# Design review: a nanobody against Tn916 excisionase

The starting design is a 123-residue nanobody (VHH) that sits on a mostly helical surface of the excisionase from transposon Tn916, from Eubacteriales. All structures and binding changes described here are computational predictions, not experimental observations.

Target sequence: MTDTTINEISTAPVCVNRKEFMKILGCGQYTADKIARQSGARVEIGRRVLIYMPKVNQYLSDVTNLK

Starting nanobody: QWQLVESGGGLVQAGGSLRLSCTASGFTSNIIVMGWYRQTAGNEREWVAFIYRGGFTSYADSVKGRFTISRDNAKNTVYLQMNSLKPEDTAVYYCAAFRLSISGGDVTVYDYWGQGTPVTVSS

Co-folded model of the target and the binder:
């Protein structure tokens, strides 16, 4: 967290791009793309691909026996 | 054989702090997320916080601003710093780990759980 504007905590990205998602998972493009699709977190806006992180969190929760 | 070992639970007064630890051992590789869930009597386990291998963190709204998750990747250990504790934080806290496996073009996520560590917050 950097020292920036008011509401810095709320400025954490909800969506990340494909390259950022690979870094978050610590995996290559193929695996990251598979997780994005399997989780339903992939969002296409024009030619851009974004990953909606709350949906990734939900996907991980759904693969547990906590449902 | 794999293990998730939690520690740091106990009894604390409202407004107090606790730090939970969870160490993963015996996993071959590819733990992508570690995190914490909690469960009160008669309820389903509730997600609390995740930390991804790359450092991204997420929190449930009920703990945001009070709890901080961190990780020592070299030790496969995560920490949950719980500040400003409230009686409603009383629960058994479970460590969870999520591991990837790739086979035949598919990615499978395996979930792993600790035994739980009780936390009681008295008023």

Residues are numbered sequentially along each chain, without an antibody numbering scheme. In the binder's CDR2, Tyr52 lies against target Ile24, Leu25, Met53, Val56 and Leu60, and both it and Ser58 hydrogen-bond to target Asn57. CDR3 extends from the target's Tyr30 to Gln38 stretch across to Tyr59, Leu60, Val63 and Thr64. The framework also takes part, with Tyr37, Arg45 and Trp113 meeting the target near its C-terminus.

Each candidate is built from and compared with the parent sequence, meaning the best design up to that point.

## 1. V109T

The V109T variant is predicted to associate with the target less readily than the parent sequence. Val109, in CDR3, rests against target Tyr59. Threonine has nearly the same shape but replaces a methyl with a hydroxyl, which suggests that polarity is unwelcome here. The variant has no reliable bound structure to confirm this, and it is dropped.

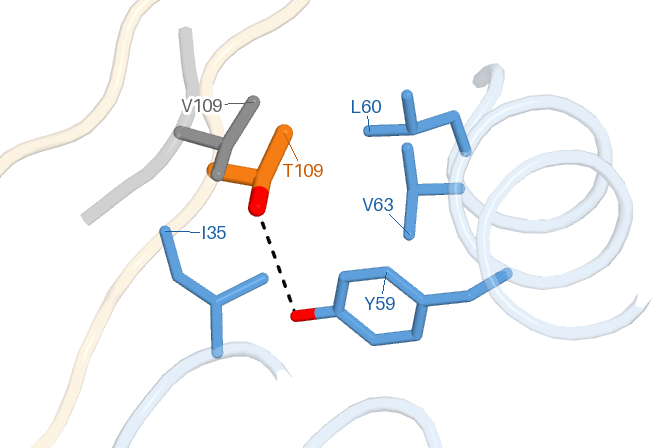
V109T near target Ile35, Tyr59, Leu60 and Val63, with the old side chain in gray, the new one in orange and target residues in blue. Each close-up shows one of several predicted models, with close polar atoms joined by dashes; a bond that most other predictions lack is treated as absent in the text.

## 2. Y52I

The Y52I variant is expected to bind the target worse. In the parent, CDR2 Tyr52 covers the hydrophobic patch around target Ile24 and Leu60 while hydrogen-bonding to Asn57. The variant's placement is uncertain, but isoleucine cannot make that side-chain bond and probably covers less of the patch. Tyrosine stays.

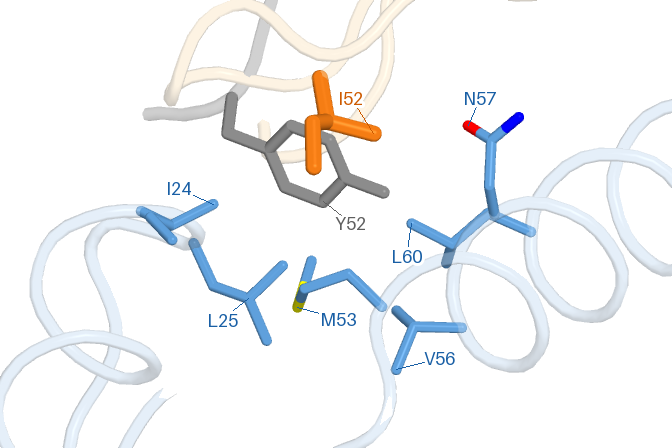
Y52I among target Ile24, Leu25, Met53, Val56, Asn57 and Leu60.

## 3. G54A and V109A

According to the structural model, G54A with V109A decreases binding. The parent's Gly54, in CDR2, forms a backbone-to-backbone hydrogen bond with target Ile24, which an added methyl might disturb. Alanine at binder position 109 may also fall short of target Tyr59. No dependable complex emerges, and the two effects cannot be separated. Neither mutation is kept.

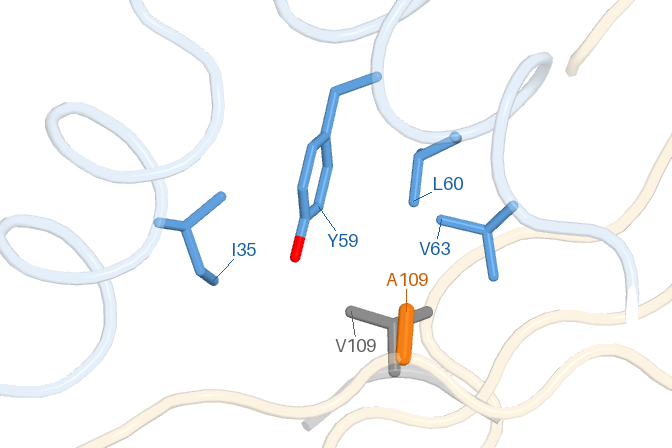
V109A beside target Ile35, Tyr59, Leu60 and Val63.

## 4. R53G

With R53G, the nanobody is predicted to associate less readily than the parent sequence. Arg53, in CDR2, lies along target Leu25 and Gly26 and hydrogen-bonds to their backbone. Glycine removes the side chain and may loosen the loop, although the modelled complex is too uncertain to show either consequence. Arginine is retained.

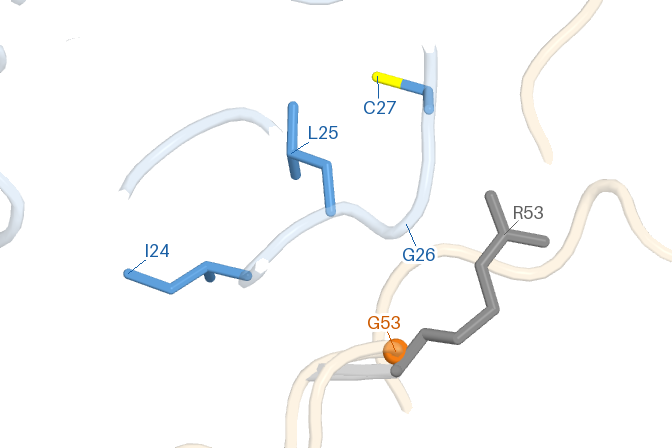
R53G, laid onto the parent's pose, near target Ile24, Leu25, Gly26 and Cys27.

## 5. V33M and F98M

The variant carrying V33M and F98M is expected to bind worse. Val33 in CDR1 and Phe98 in CDR3 both touch target Leu60, and Phe98 also reaches Val63 and Thor64. Two flexible methionines may fit this shared space poorly, but there is no trustworthy pose and neither mutation can be blamed alone. The parent is unchanged.

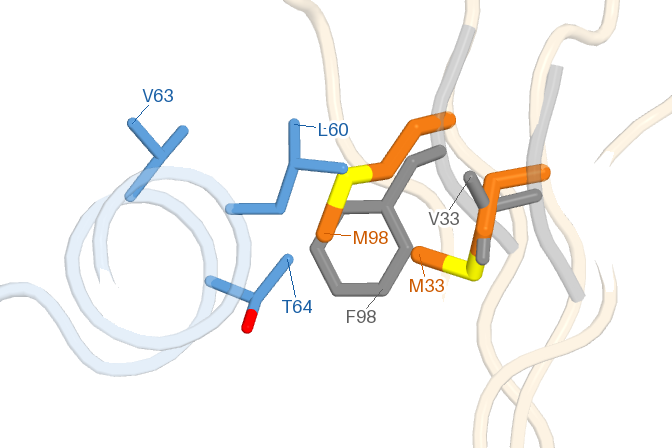
V33M and F98M beside target Leu60, Val63 and Thor64.

## 6. S58R

In the model, S58R greatly decreases binding. The small Ser58 of CDR2 hydrogen-bonds to target Asn57. A long, charged arginine plausibly crowds the site and forfeits that bond, though the variant cannot be placed with confidence. It is set aside.

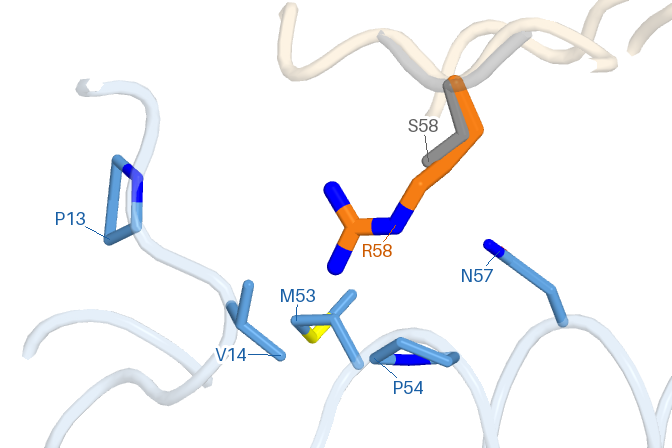
S58R, laid onto the parent's pose, near target Pro13, Val14, Met53, Pro54 and Asn57.

## 7. D111A

The D111A variant is predicted to associate far more readily than the parent sequence. This CDR3 position sits against target Thr64 both before and after the mutation, so no new contact explains the gain. One likely reason is that aspartate pays to shed water without gaining a charged partner, whereas alanine makes the contact without that cost. D111A is carried forward.

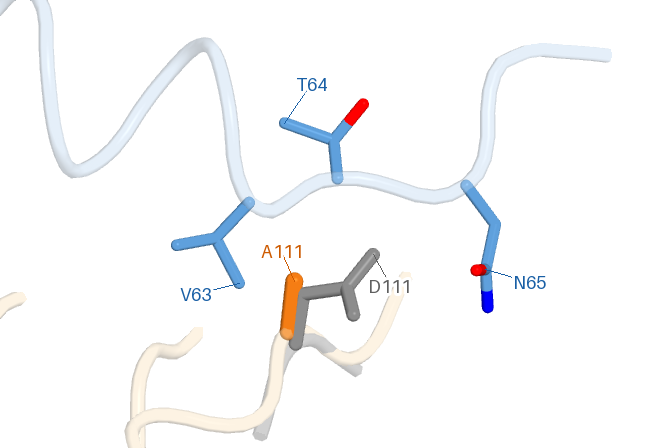
D111A next to target Val63, Thr64 and Asn65.

## 8. F56Y

The F56Y variant is expected to bind the target better. Phe56, in CDR2, contacts target Ile24 and Met53. Tyrosine preserves those contacts, reaches Ala12 and Pro13 in a target loop, and hydrogen-bonds to the Pro13 backbone. The added hydroxyl appears to extend the interface while leaving the ring's packing intact. F56Y joins D111A in the parent sequence.

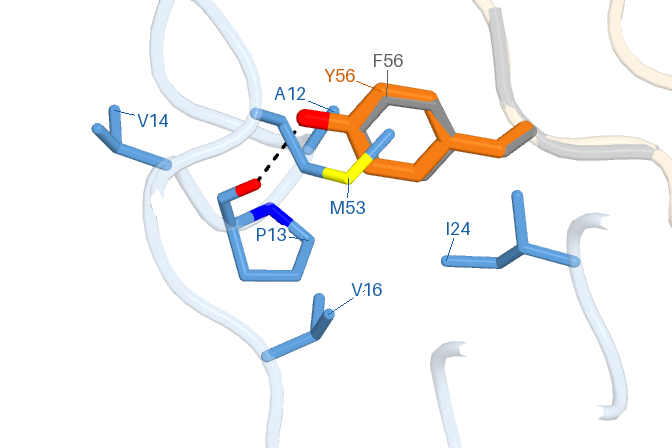
F56Y with target Ala12, Pro13, Val14, Val16, Ile24 and Met53.

## 9. S58W

According to the structural model, S58W sharply decreases binding. Tryptophan touches target Val14, Pro54 and Asn57, but serine's hydrogen bond to Asn57 is gone. Nearby, binder Tyr56 loses its contact with target Ala12 and its bond to Pro13. Taken with S58R, this suggests that bulk here disrupts more than it adds. Serine stays.

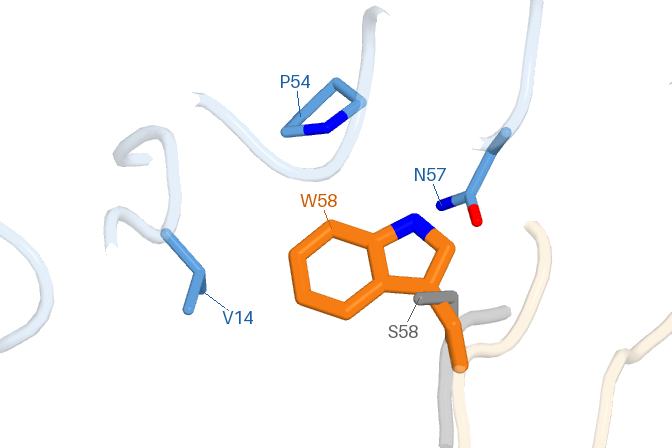
S58W beside target Val14, Pro54 and Asn57.

## 10. N30S

The N30S variant is predicted to associate about as readily as the parent sequence. Neither asparagine nor serine at this CDR1 position makes a persistent contact with the target, which is consistent with a neutral exchange. The mutation is not adopted.

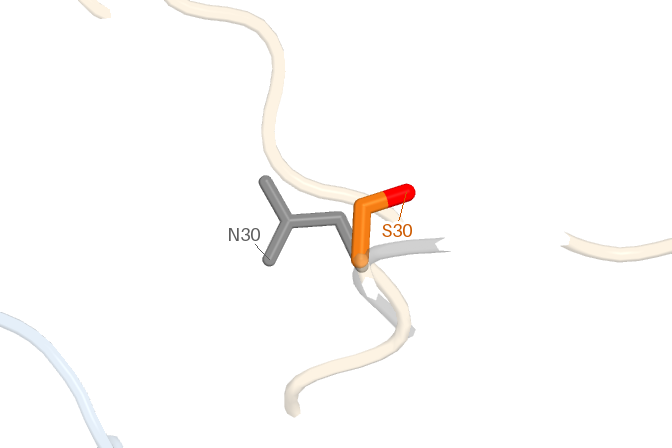
N30S, with no target residue close enough to be drawn.

## 11. F98G

The F98G variant is expected to bind worse. In the current parent, Phe98 lies against target Leu60 and Thor64, whereas glycine only grazes Thor64. Binder Tyr37 shifts its hydrogen bond to the backbone of target Ser61 and gains contacts with Thor64 and Asn65. However, binder Tyr52 loses target Val56, and binder Arg53 loses its bond to target Leu25. Removing the whole side chain probably leaves a gap or makes CDR3 too flexible. The candidate is dropped.

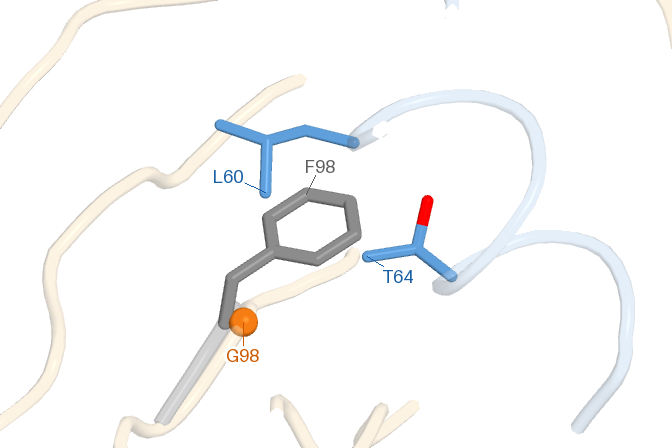
F98G near target Leu60 and Thor64.

## 12. Y52M

The model indicates that Y52M greatly decreases binding. Like isoleucine, methionine is hydrophobic but lacks both the ring that covers the patch around target Leu25 and the hydroxyl available to Asn57. No reliable pose is obtained, yet the two results together imply that hydrophobicity alone is insufficient here. Binder Tyr52 remains.

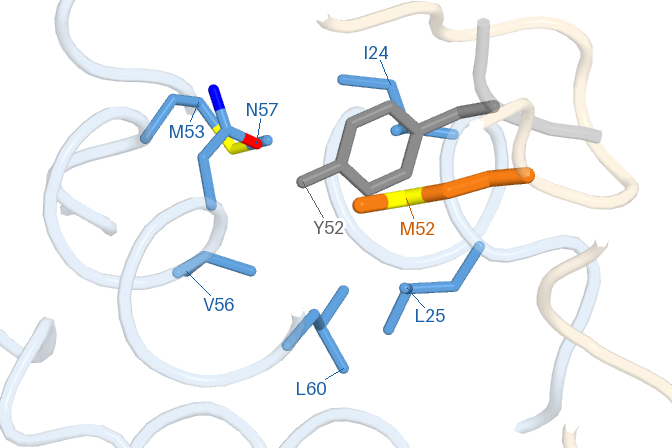
Y52M among target Ile24, Leu25, Met53, Val56, Asn57 and Leu60.

## 13. V109I

With V109I, the nanobody is predicted to associate about as readily as the parent sequence. Val109 now contacts target Tyr59 and Val63. Isoleucine adds target Leu60, while binder Leu100 loses touch with target Ile35, so the changes may cancel. The position seems to tolerate a slightly larger nonpolar group, but valine is kept.

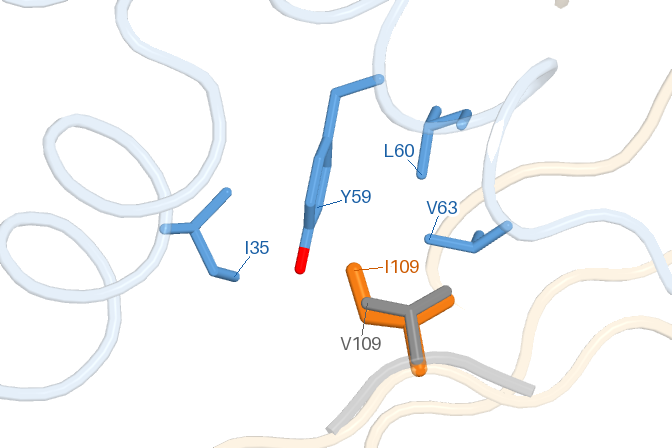
V109I beside target Ile35, Tyr59, Leu60 and Val63.

## 14. I32H and F98V

The variant combining I32H and F98V is expected to bind better. In CDR1, Ile32 only brushes target Leu25, and histidine makes similarly light contact with Leu25, Gly26 and Cys27. In CDR3, Val98 keeps target Thor64 but gives up Leu60.

The surroundings adjust as well. Binder Tyr37 moves its hydrogen bond to the backbone of target Ser61 and settles against Thor64 and Asn65, while binder Val33 and Phe50 lose target Leu60 and Asn57, respectively. Tyr37 shifts similarly with F98G, so that movement alone does not explain the gain. Valine may allow it while retaining packing that glycine lacks, but histidine's share is unknown. Both mutations enter the parent sequence.

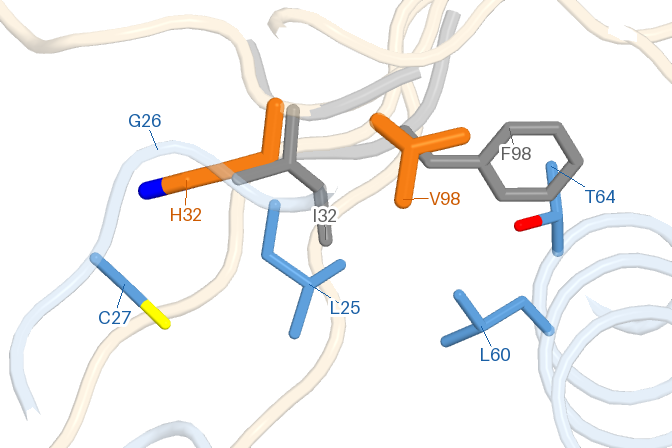
I32H and F98V with target Leu25, Gly26, Cys27, Leu60 and Thor64.

## 15. Y56F and L100Y

According to the structural model, Y56F with L100Y decreases binding. Phe56 keeps target Ile24 and Met53 but loses Ala12. In CDR3, Leu100 contacts target Leu25 and Ile35, and tyrosine adds Cys27, Leu60 and a hydrogen bond to the Leu25 backbone. Further along the loop, binder Ile102 and Asp106 lose target Lys34 and Gln38, respectively. Undoing F56Y probably costs something and the larger ring may displace CDR3, but the effects are not separated. Neither mutation is kept.

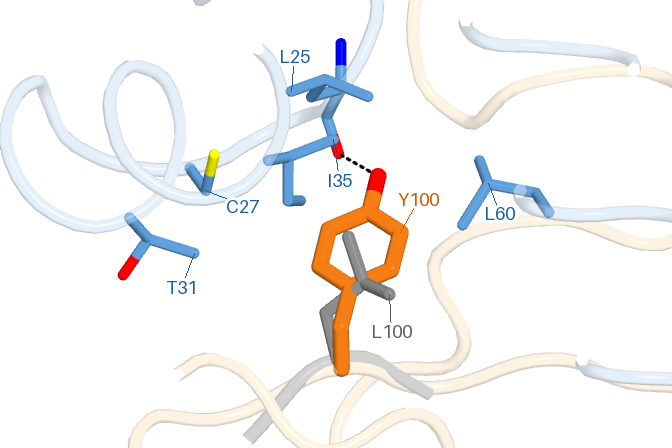
L100Y among target Leu25, Cys27, Thr31, Ile35 and Leu60.

## 16. F50I

The F50I variant is predicted to associate far less readily than the parent sequence. Phe50, in CDR2, now rests on target Leu60 and Ser61, whereas isoleucine touches Asn57 instead. In the framework, Tyr37 loses its bond to target Ser61 and its contact with Thor64, and Arg45 loses its bond to the backbone of target Asn65. New contacts elsewhere, with target Tyr30, Thr31 and Val56, evidently do not compensate. The ring may help seat the framework against this helix, and it is retained.

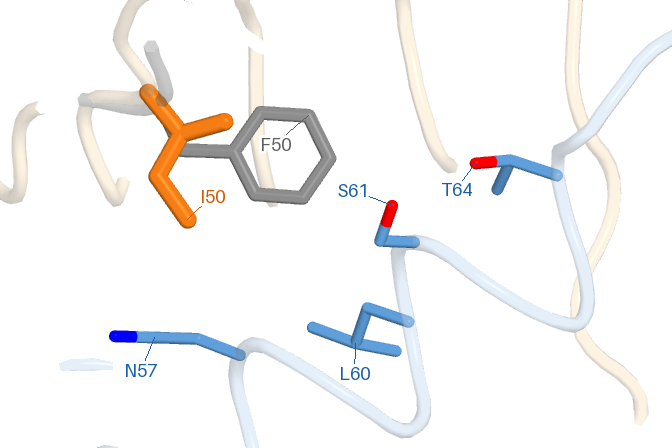
F50I next to target Asn57, Leu60, Ser61 and Thor64.

## 17. L100V and V107I

The variant with L100V and V107I is expected to bind about as well as the parent. Within CDR3, the shorter Val100 keeps target Ile35 but loses Leu25. Ile107 trades packing on target Thr31 for Gln38, retaining Lys34, Ile35 and its own backbone's hydrogen bond to Gln38. Binder Asp106 loses its contact with that glutamine. These conservative changes may each be neutral or may offset one another, and neither is adopted.

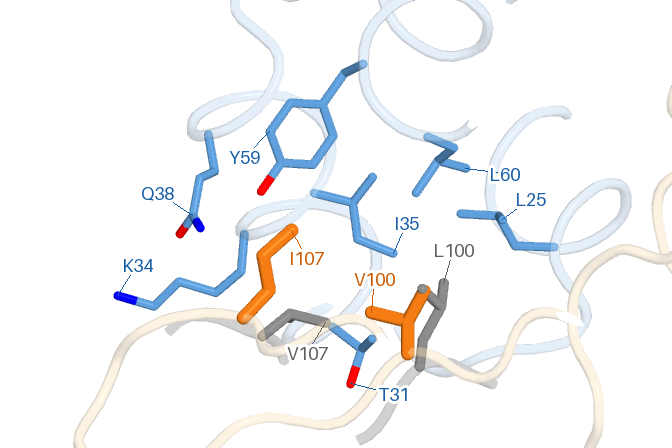
L100V and V107I with target Leu25, Thr31, Lys34, Ile35, Gln38, Tyr59 and Leu60.

## The resulting design

The best design overall is candidate 14, which carries I32H, F56Y, F98V and D111A. It is predicted to bind far better than the starting nanobody, and its interface is modelled with confidence.

Final sequence: QWQLVESGGGLVQAGGSLRLSCTASGFTSNIHVMGWYRQTAGNEREWVAFIYRGGYTSYADSVKGRFTISRDNAKNTVYLQMNSLKPEDTAVYYCAAVRLSISGGDVTVYAYWGQGTPVTVSS

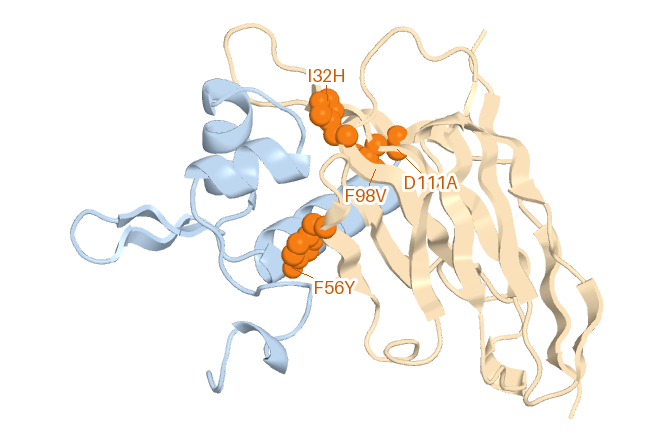
The whole final complex, with the target in pale blue, the binder in pale orange and the side chains that differ from the start as orange spheres.

## What this target wants from a binder

The predictions favor an aromatic CDR2. Binder Phe50 lies on target Leu60 and Ser61, while binder Tyr52 covers the neighboring hydrophobic patch and bonds to target Asn57. Every nonaromatic replacement tried at these positions lowers predicted binding. Tyrosine is preferred over phenylalanine at binder position 56, where it still reaches target Ala12 in the final model, although the Pro13 bond does not persist. Position 58 favors a small hydrogen-bonding serine. Binder Arg53 and Gly54, whose backbones bond to target Ile24 in the final model, are worth preserving.

In CDR3, the predictions favor modest nonpolar side chains. Alanine at position 111, facing target Thor64, gives the largest single gain. Aliphatic residues at 100 and 107 cover the area around target Ile35, and either valine or isoleucine suits 109. Valine at 98 is supported only in combination with binder His32.

The changes to avoid in the binder are bulk at 58, loss of the rings at 50 and 52, glycine at 53 or 98, threonine at 109 and aspartate at 111. Added local contact does not guarantee better predicted binding, so any larger side chain should also be judged by what its neighbors lose.